# Mutating a minibinder against a phage tail protein

A phenylalanine on one of the target's helices lies among isoleucine, valine and methionine side chains, forming a hydrophobic pocket beside a β-strand. The target is a phage tail protein from Betaproteobacteria, and the binder is an 86-residue minibinder.

Target sequence: MIKFNVKVDDSATRRALKNLQDNLQDKVLRQAINKVAEKARAEINRAIPEEFAVKASEVRNAINLRKARSGNLEAVIEIFGSARKRGRSLNLIHFLAAVRGLAVRGKRAKKKDLAALDQQIGFLIKKAGGLKHIEGAFIGNKGRTVFRRTGKGRLPIEPVQVIGFSQMFTSRRISKRVMAKINTEMPVEIGRALNLLMGRR

Starting binder sequence: MEFFLEIFTENNSGPVFFKISKDDLEKLIKELEDLDDEEAKALKKILSKGKHLFLPFIVTVTFTNEDGDDEATEKRLDVGIVLSKK

Backbone model:
Amino acid sequence: MIKFNVKVDDSATRRALKNLQDNLQDKVLRQAINKVAEKARAEINRAIPEEFAVKASEVRNAINLRKARSGNLEAVIEIFGSARKRGRSLNLIHFLAAVRGLAVRGKRAKKKDLAALDQQIGFLIKKAGGLKHIEGAFIGNKGRTVFRRTGKGRLPIEPVQVIGFSQMFTSRRISKRVMAKINTEMPVEIGRALNLLMGRR
Amino acid sequence: MEFFLEIFTENNSGPVFFKISKDDLEKLIKELEDLDDEEAKALKKILSKGKHLFLPFIVTVTFTNEDGDDEATEKRLDVGIVLSKK
């Protein structure tokens, strides 16, 4: 039974609403989420070095952003344990406190310089936690790795691994700060993208 | 006639208002891809009647590690875009 009504274009109405929804998703929300995700990544790059004594460049190099695409409003931030994007932890060498006039990371270190480092340095993991000294720890691998002896002799040795960047992010203080940034920026970026779509600046 | 665009997020207590002029509405409709004359007329008719048009979306920012074995942390946002005449 066919009924005619004033809305002869009911199918046109459904197509128009679908079209509006698809355009808002693609031109507004996808742009907005990607901007927010970039700001979230930047916030991680700031938050981690504020709490942990690590290089901001190493944090930045440990984070990948996969942007949202058409039809899927999900941005993915991958946070690796290290800047080399391997493993879940960092060697303690990444927390080396400054040493007077010695630069051993990434260089061939002299034997006497390594010994002086062991005697004159500590490790700063959390900035608030202060300088740490680990009994039996020593620097090897041309200044790139902190080891410790696990027995009475020179061997065996083990690398000293501590918290990595992905675990730092799960810290309540850092993760809550990043989530708050997302909450603050999402309405702003949606509004901005809507204005651009409507020709406003 | 003026329209207000209301944006809701799960964690936002109030909408963000944008005033939309008739000219801005026409620009919005022109920016819609593949909209034929019937569809454009239908959309203008809905909006000119002063009805609220609510379009819900789910937006997600996901945090994960290299192998996906660490707990994925997800920030899900329920987003409503409301076009309304005031």

All structures and binding outcomes here are computed rather than measured. Each mutant is made from, and compared with, the parent sequence, meaning the best design so far. Mutations are always in the binder.

## 1. L28N

Binder L28, in helix 1, rests against target L197. The predicted takeaway for L28N is that binding deteriorates sharply.

The mutant has no reliable modelled pose, so its contacts cannot be read. A polar amide is probably a poor partner for this nonpolar stretch of target helix. The parent sequence stays.

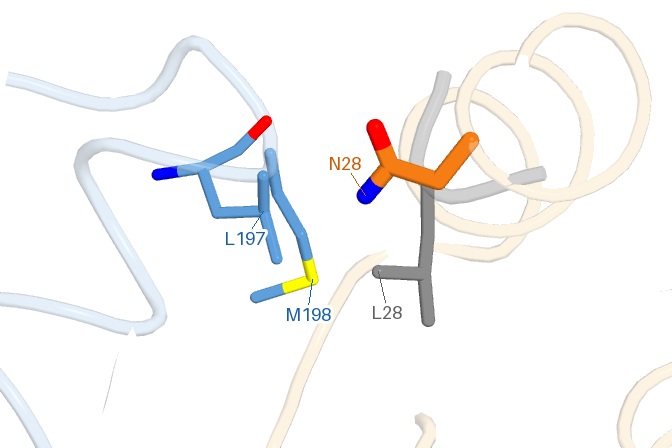
L28N laid onto the parent's pose near target L197 and M198, with the old side chain gray, the new one orange and target residues blue. Only one of the repeated predictions is pictured each time, with dashes for its possible hydrogen bonds; the text goes by what most predictions agree on, which may be fewer bonds.

## 2. K27M

Binder K27, also in helix 1, only grazes target M198. With K27M, predicted binding comes out about equal to that of the parent sequence.

The methionine settles against target M198. Elsewhere, binder V16 reaches target P187, while binder I46 leaves target L17. These small gains and losses may cancel, and the mutation is not kept.

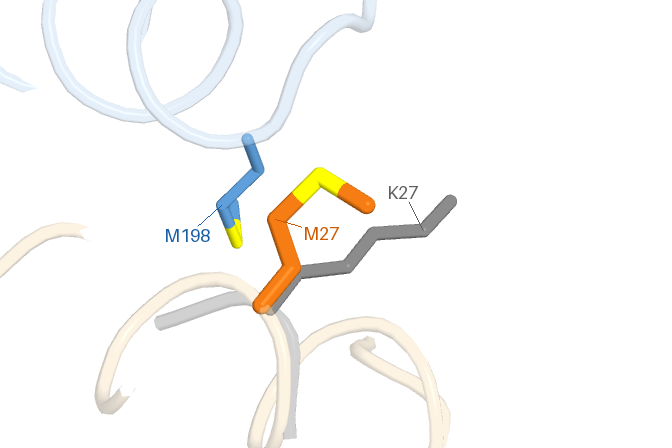
K27M beside target M198.

## 3. V61A

Binder V61 sits in strand 3, which pairs with a target strand, and its side chain touches target I33 and I182. The binder with V61A is a weaker predicted hit than the parent sequence.

No dependable pose emerges. Alanine lacks valine's branches and probably leaves a gap in the hydrophobic packing beside the paired strands. Valine stays.

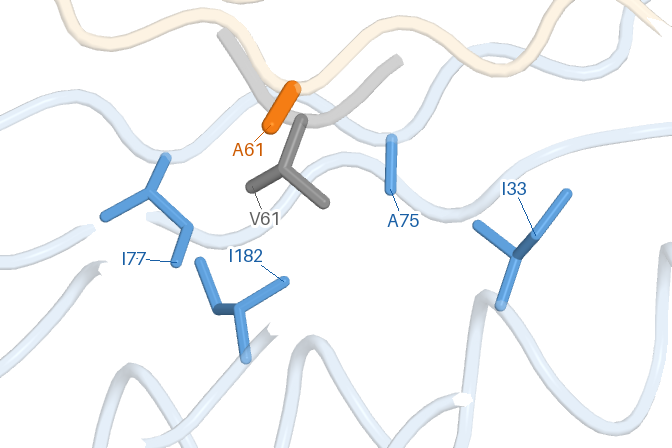
V61A with target I33, A75, I77 and I182.

## 4. L32F

Binder L32, in helix 1, lies against target L20 and N23. For L32F, the takeaway is that predicted binding holds steady.

Phenylalanine keeps the same partners, and binder V61 gains contact with target I77. The site seems to have room for a ring without rewarding the extra bulk. Leucine is retained.

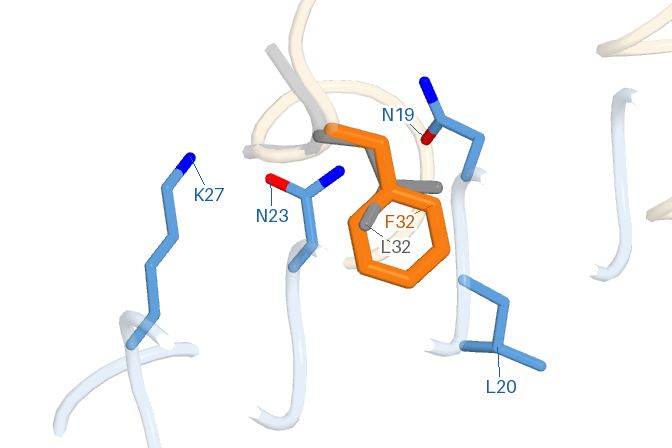
L32F with target N19, L20, N23 and K27.

## 5. F63Y

Binder F63 reaches from strand 3 into the pocket formed by target I44, I77, F169, V178, M179 and I182. With F63Y, modelled binding comes out weaker than for the parent sequence.

The mutant cannot be placed on the target with confidence. Tyrosine adds only a hydroxyl, but that group needs space and a hydrogen-bond partner, which this oily pocket probably struggles to supply. The mutation is dropped.

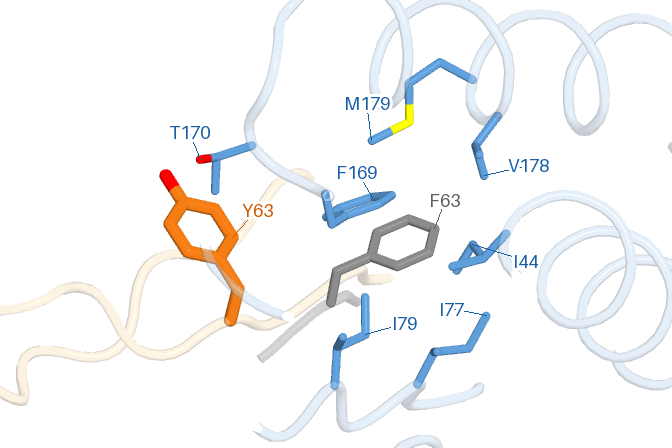
F63Y laid onto the parent's pose among target I44, I77, I79, F169, T170, V178 and M179.

## 6. L28I

Binder L28, the helix 1 contact for target L197, now becomes its β-branched isomer. The binder with L28I is predicted to be a hit comparable to the parent sequence.

Isoleucine leans on target M198 instead, and binder D24 also meets that methionine. Binder E66 loses target R86 and G87, and binder K75 loses its hydrogen bond to target N183. Set beside L28N, this suggests that hydrophobic character matters more here than exact shape. The parent sequence is unchanged.

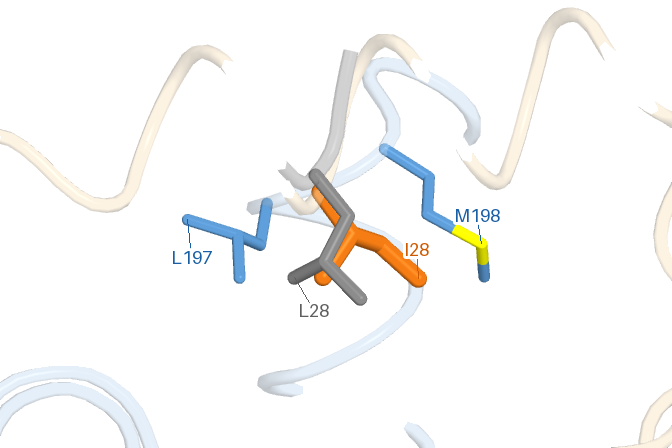
L28I near target L197 and M198.

## 7. E33L

Binder E33, at the end of helix 1, lies along target K27 and forms a salt bridge with it, while its backbone hydrogen-bonds to target N19 and N23. The computed takeaway for E33L is that binding improves.

Leucine nestles against target L20, N23 and L24, keeping the backbone bond to N23. Binder L32 leaves target L20 and takes over from binder E31 both the backbone bond to target K27 and the contact with target L197. Covering the target's leucines is plausibly worth more than the salt bridge, for which water competes. E33L joins the parent sequence.

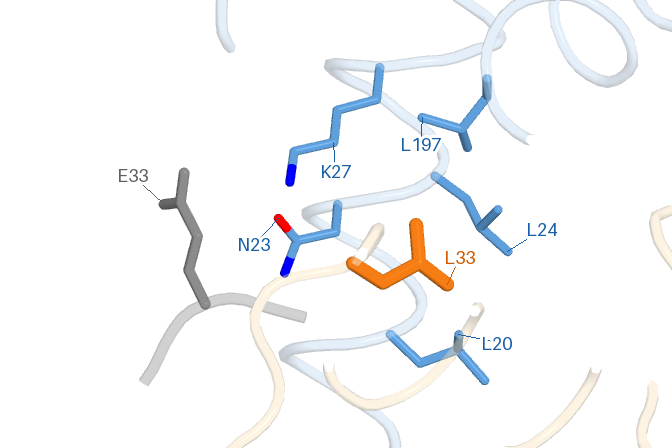
E33L, with the old binder laid onto the new pose, near target L20, N23, L24, K27 and L197.

## 8. E39Q/I58P

Binder E39, in helix 2, forms a salt bridge with target R15, touches target A16 and N19, and hydrogen-bonds to the latter. Binder I58, in strand 3, just brushes target L73. With E39Q/I58P, predicted binding comes out weaker than for the parent sequence.

Glutamine preserves everything except the salt bridge, and proline skims target I2 and L73. Binder I20, V59 and V61 lose target M198, M186 and I33 respectively, though binder T9 gains a hydrogen bond to target N183 and binder V16 meets target V188. Proline, with no backbone NH, may distort the strand, but its effect cannot be separated from that of the lost charge. Neither mutation is kept.

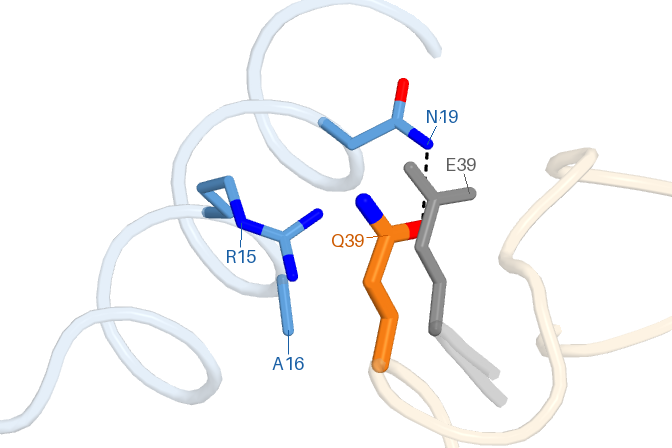
E39Q with target R15, A16 and N19.

## 9. E38A

Binder E38, in helix 2, touches target A12 and also forms a salt bridge with target R15. The binder with E38A is a predicted hit on a par with the parent sequence.

Alanine makes no lasting contact with the target. Elsewhere, a close approach of like charges between binder E74 and target E74 disappears. The salt bridge may be dispensable because binder E39 can still pair with the same arginine. The mutation is not carried forward.

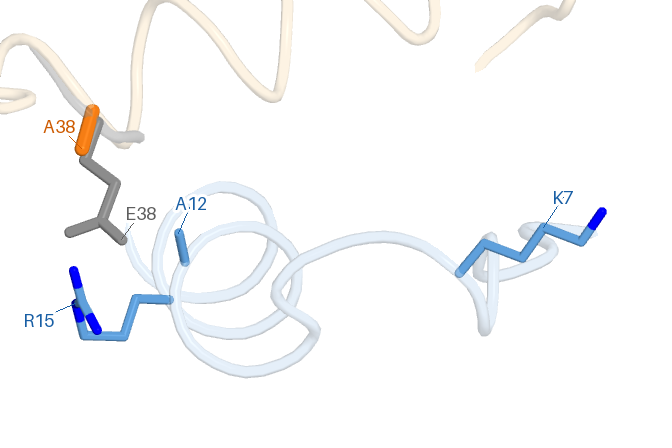
E38A with target K7, A12 and R15.

## 10. I46T

Binder I46, further along helix 2, sits against target T13. The takeaway for I46T is that modelled binding holds steady.

Threonine hardly reaches target T13, and binder L43 loses contact with target L20. Position 46 probably lies at the rim of the interface, where a smaller, more polar side chain costs little. Isoleucine stays.

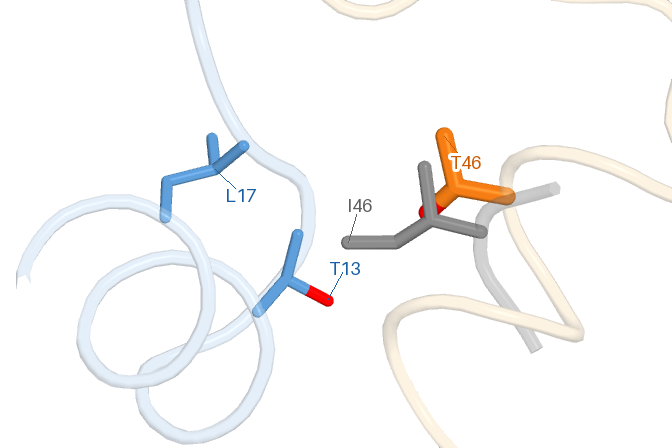
I46T near target T13 and L17.

## 11. F18L

Binder F18, in strand 2, lies across target G191, L194 and N195. With F18L, computed binding comes out stronger than for the parent sequence.

Leucine touches the same residues, while binder I46 and L53 lose target T13 and L17 respectively, so the contacts do not explain the gain. One possibility is that a smaller side chain fits more easily into the shallow hollow over the target's glycine. F18L is carried forward alongside E33L.

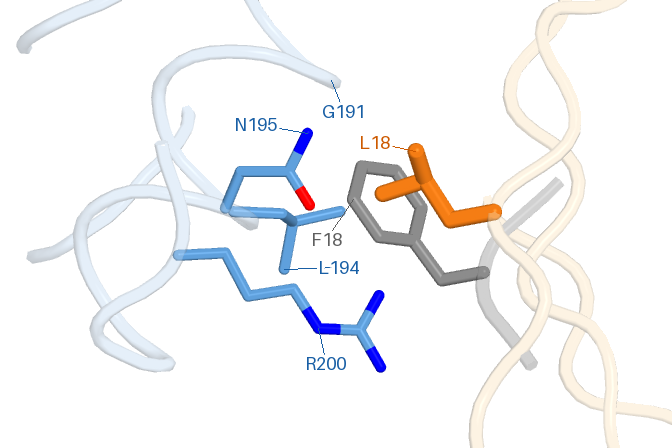
F18L with target G191, L194, N195 and R200.

## 12. F57L

Binder F57, in strand 3, spans target Q21, L24, Q25, L29 and L73. The binder with F57L is predicted to be a far weaker hit than the parent sequence.

Of these partners, leucine holds only target L29. Binder L5, L32 and L33 also lose target L194, M198 and L24 respectively. The broad ring seems to bridge target helix and loop in a way that leucine cannot, and may steady the packing around it. Phenylalanine stays.

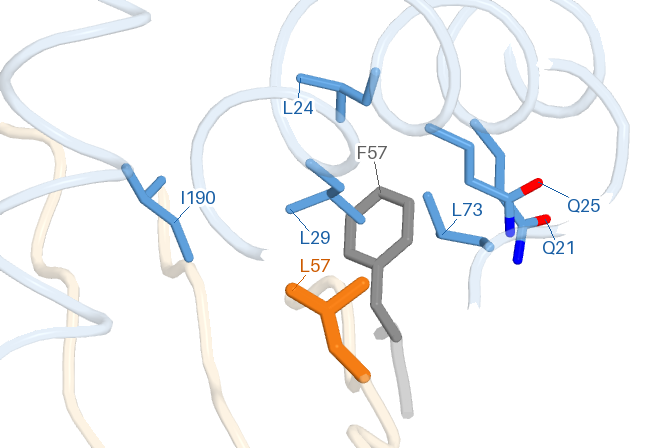
F57L among target Q21, L24, Q25, L29, L73 and I190.

## 13. D24E/I29L

Both positions lie in binder helix 1, where D24 forms a salt bridge with target R200 and I29 has no consistent target contact. For D24E/I29L, the takeaway is that predicted binding improves.

Glutamate keeps the salt bridge, and the new leucine lightly touches target L20. The longer acid may reach the arginine more comfortably, and both new residues generally favor helices more than those they replace. Neither mutation is tested alone, so the credit belongs to the pair. Both enter the parent sequence.

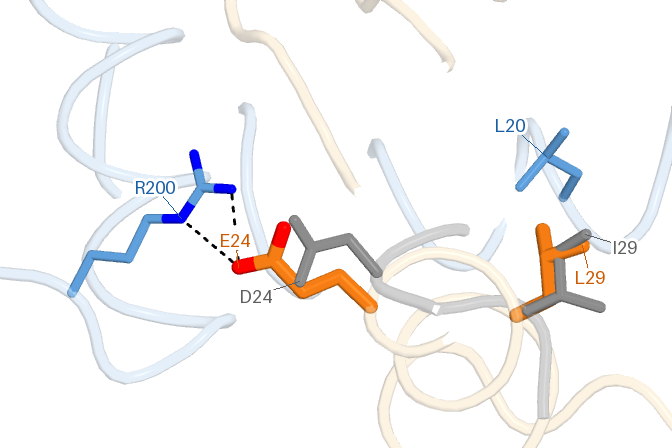
D24E/I29L with target L20 and R200.

## 14. K75H

Binder K75, in strand 4, stretches along target M179 and I182. With K75H, predicted binding comes out much weaker than for the parent sequence.

Histidine retains only target M179, and the binder shifts on the target. Binder L5, E24 and K27 now meet target M198, but binder L18 loses target L194, and binder L32 loses both target M198 and its backbone bond to target K27. Lysine's long, flexible hydrocarbon stem probably provides packing that a short, polar ring cannot. The mutation is dropped.

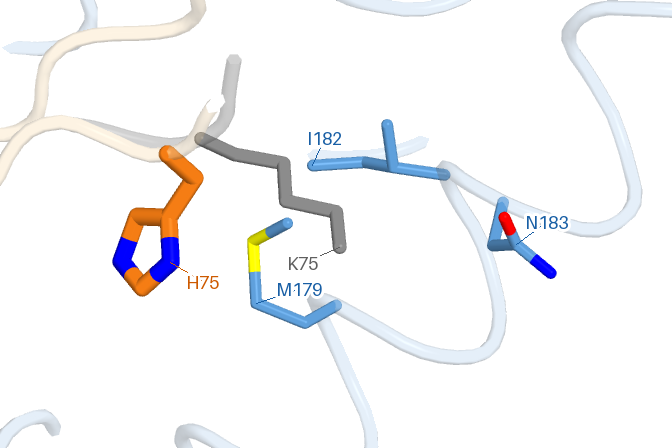
K75H near target M179, I182 and N183.

## 15. I58W/F63M

In binder strand 3, I58 makes glancing contact with target L73, and F63 occupies the pocket around target F169. The binder with I58W/F63M is a weaker modelled hit than the parent sequence.

Tryptophan still only grazes target L73. Methionine stays in the pocket and picks up target I79, but no longer reaches target I44 or V178. Binder V61 and L77 lose target I77 and I182 respectively, while binder T9 meets target M186 and binder D69 forms a salt bridge with target R88. A less completely filled pocket is a plausible cause, although the tryptophan could also be responsible. Neither mutation is kept.

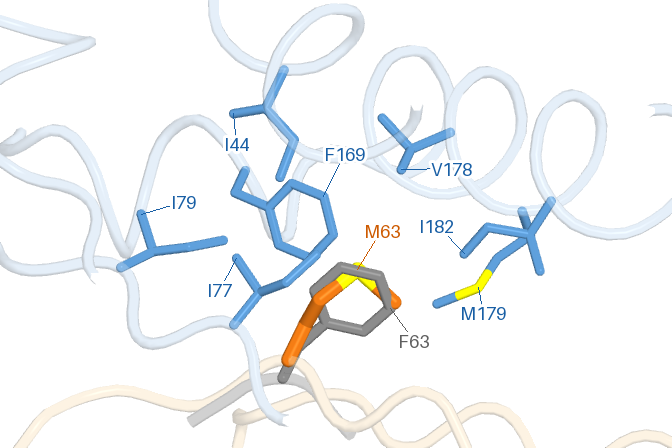
F63M among target I44, I77, I79, F169, V178, M179 and I182.

## 16. L35F/T62L

Binder L35, in a loop, touches target N19 and L20. Binder T62, in strand 3, hydrogen-bonds to target E74, touches target V76 and pairs its backbone with target A75 and I77. The takeaway for L35F/T62L is that binding is expected to hold steady.

The phenylalanine finds no stable contact. The new leucine trades the side-chain hydrogen bond for packing against target E74, keeping the other contacts. Binder K27 and L28 gain target M198 and L197 respectively, and the backbone bond to target K27 passes from binder L32 to E31. Binder T9 loses target N183, and binder L18 loses target L194. The intact strand pairing may cushion these changes, or the two mutations may offset each other. The parent sequence stays.

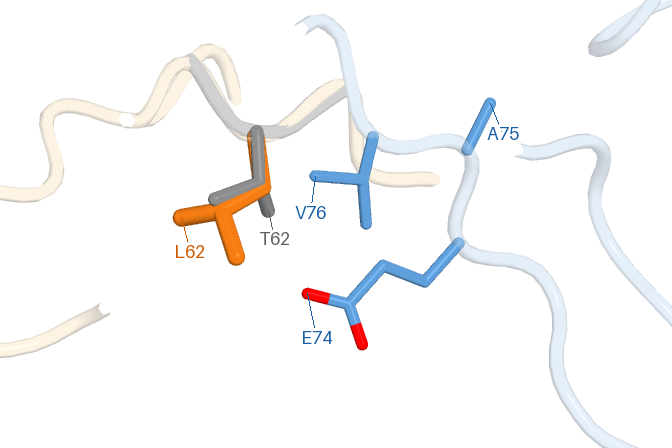
T62L with target E74, A75 and V76.

## The final design

The best design is mutant 13, which carries F18L/D24E/I29L/E33L. It is predicted to bind far better than the starting design, and its interface is modelled with confidence.

Final binder sequence: MEFFLEIFTENNSGPVFLKISKDELEKLLKELLDLDDEEAKALKKILSKGKHLFLPFIVTVTFTNEDGDDEATEKRLDVGIVLSKK

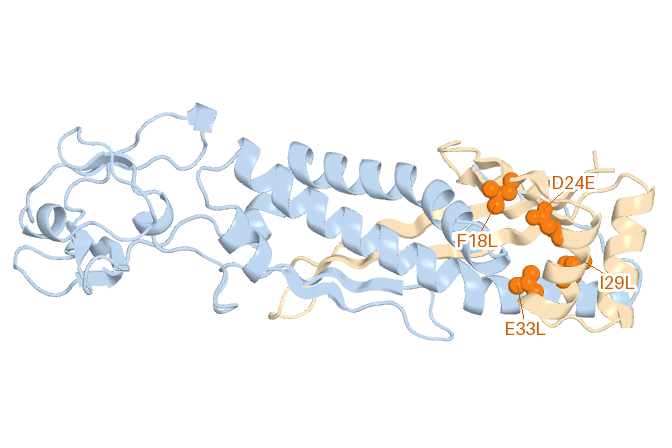
The whole final complex, with the target pale blue, the binder pale orange and the side chains of F18L/D24E/I29L/E33L as orange spheres.

## What this target wants from a binder

The predictions favor a binder strand whose backbone, at positions 60, 62 and 64, pairs with target L73, A75, I77 and I79. Its side chains anchor the interface, with phenylalanine at 57 between target helix and loop, valine at 61 against target I182, and phenylalanine at 63 in the pocket around target F169. Nearby, binder position 75 suits a long, flexible lysine lying along target M179 and I182.

Against the target's two end helices, the predictions favor aliphatic side chains: leucine at binder position 18, leucine or isoleucine at 28, and leucine at 33 even at the cost of its salt bridge. Glutamate at 24, facing target R200, is favored together with leucine at 29. Binder positions 27, 32, 38 and 46 tolerate the substitutions tried, as do 35 and 62 when changed together.

The predictions argue against a polar amide at binder position 28, smaller side chains at 57 or 61, a hydroxyl on the ring at 63, and histidine at 75. They also disfavor E39Q/I58P and I58W/F63M, which can be judged only as pairs.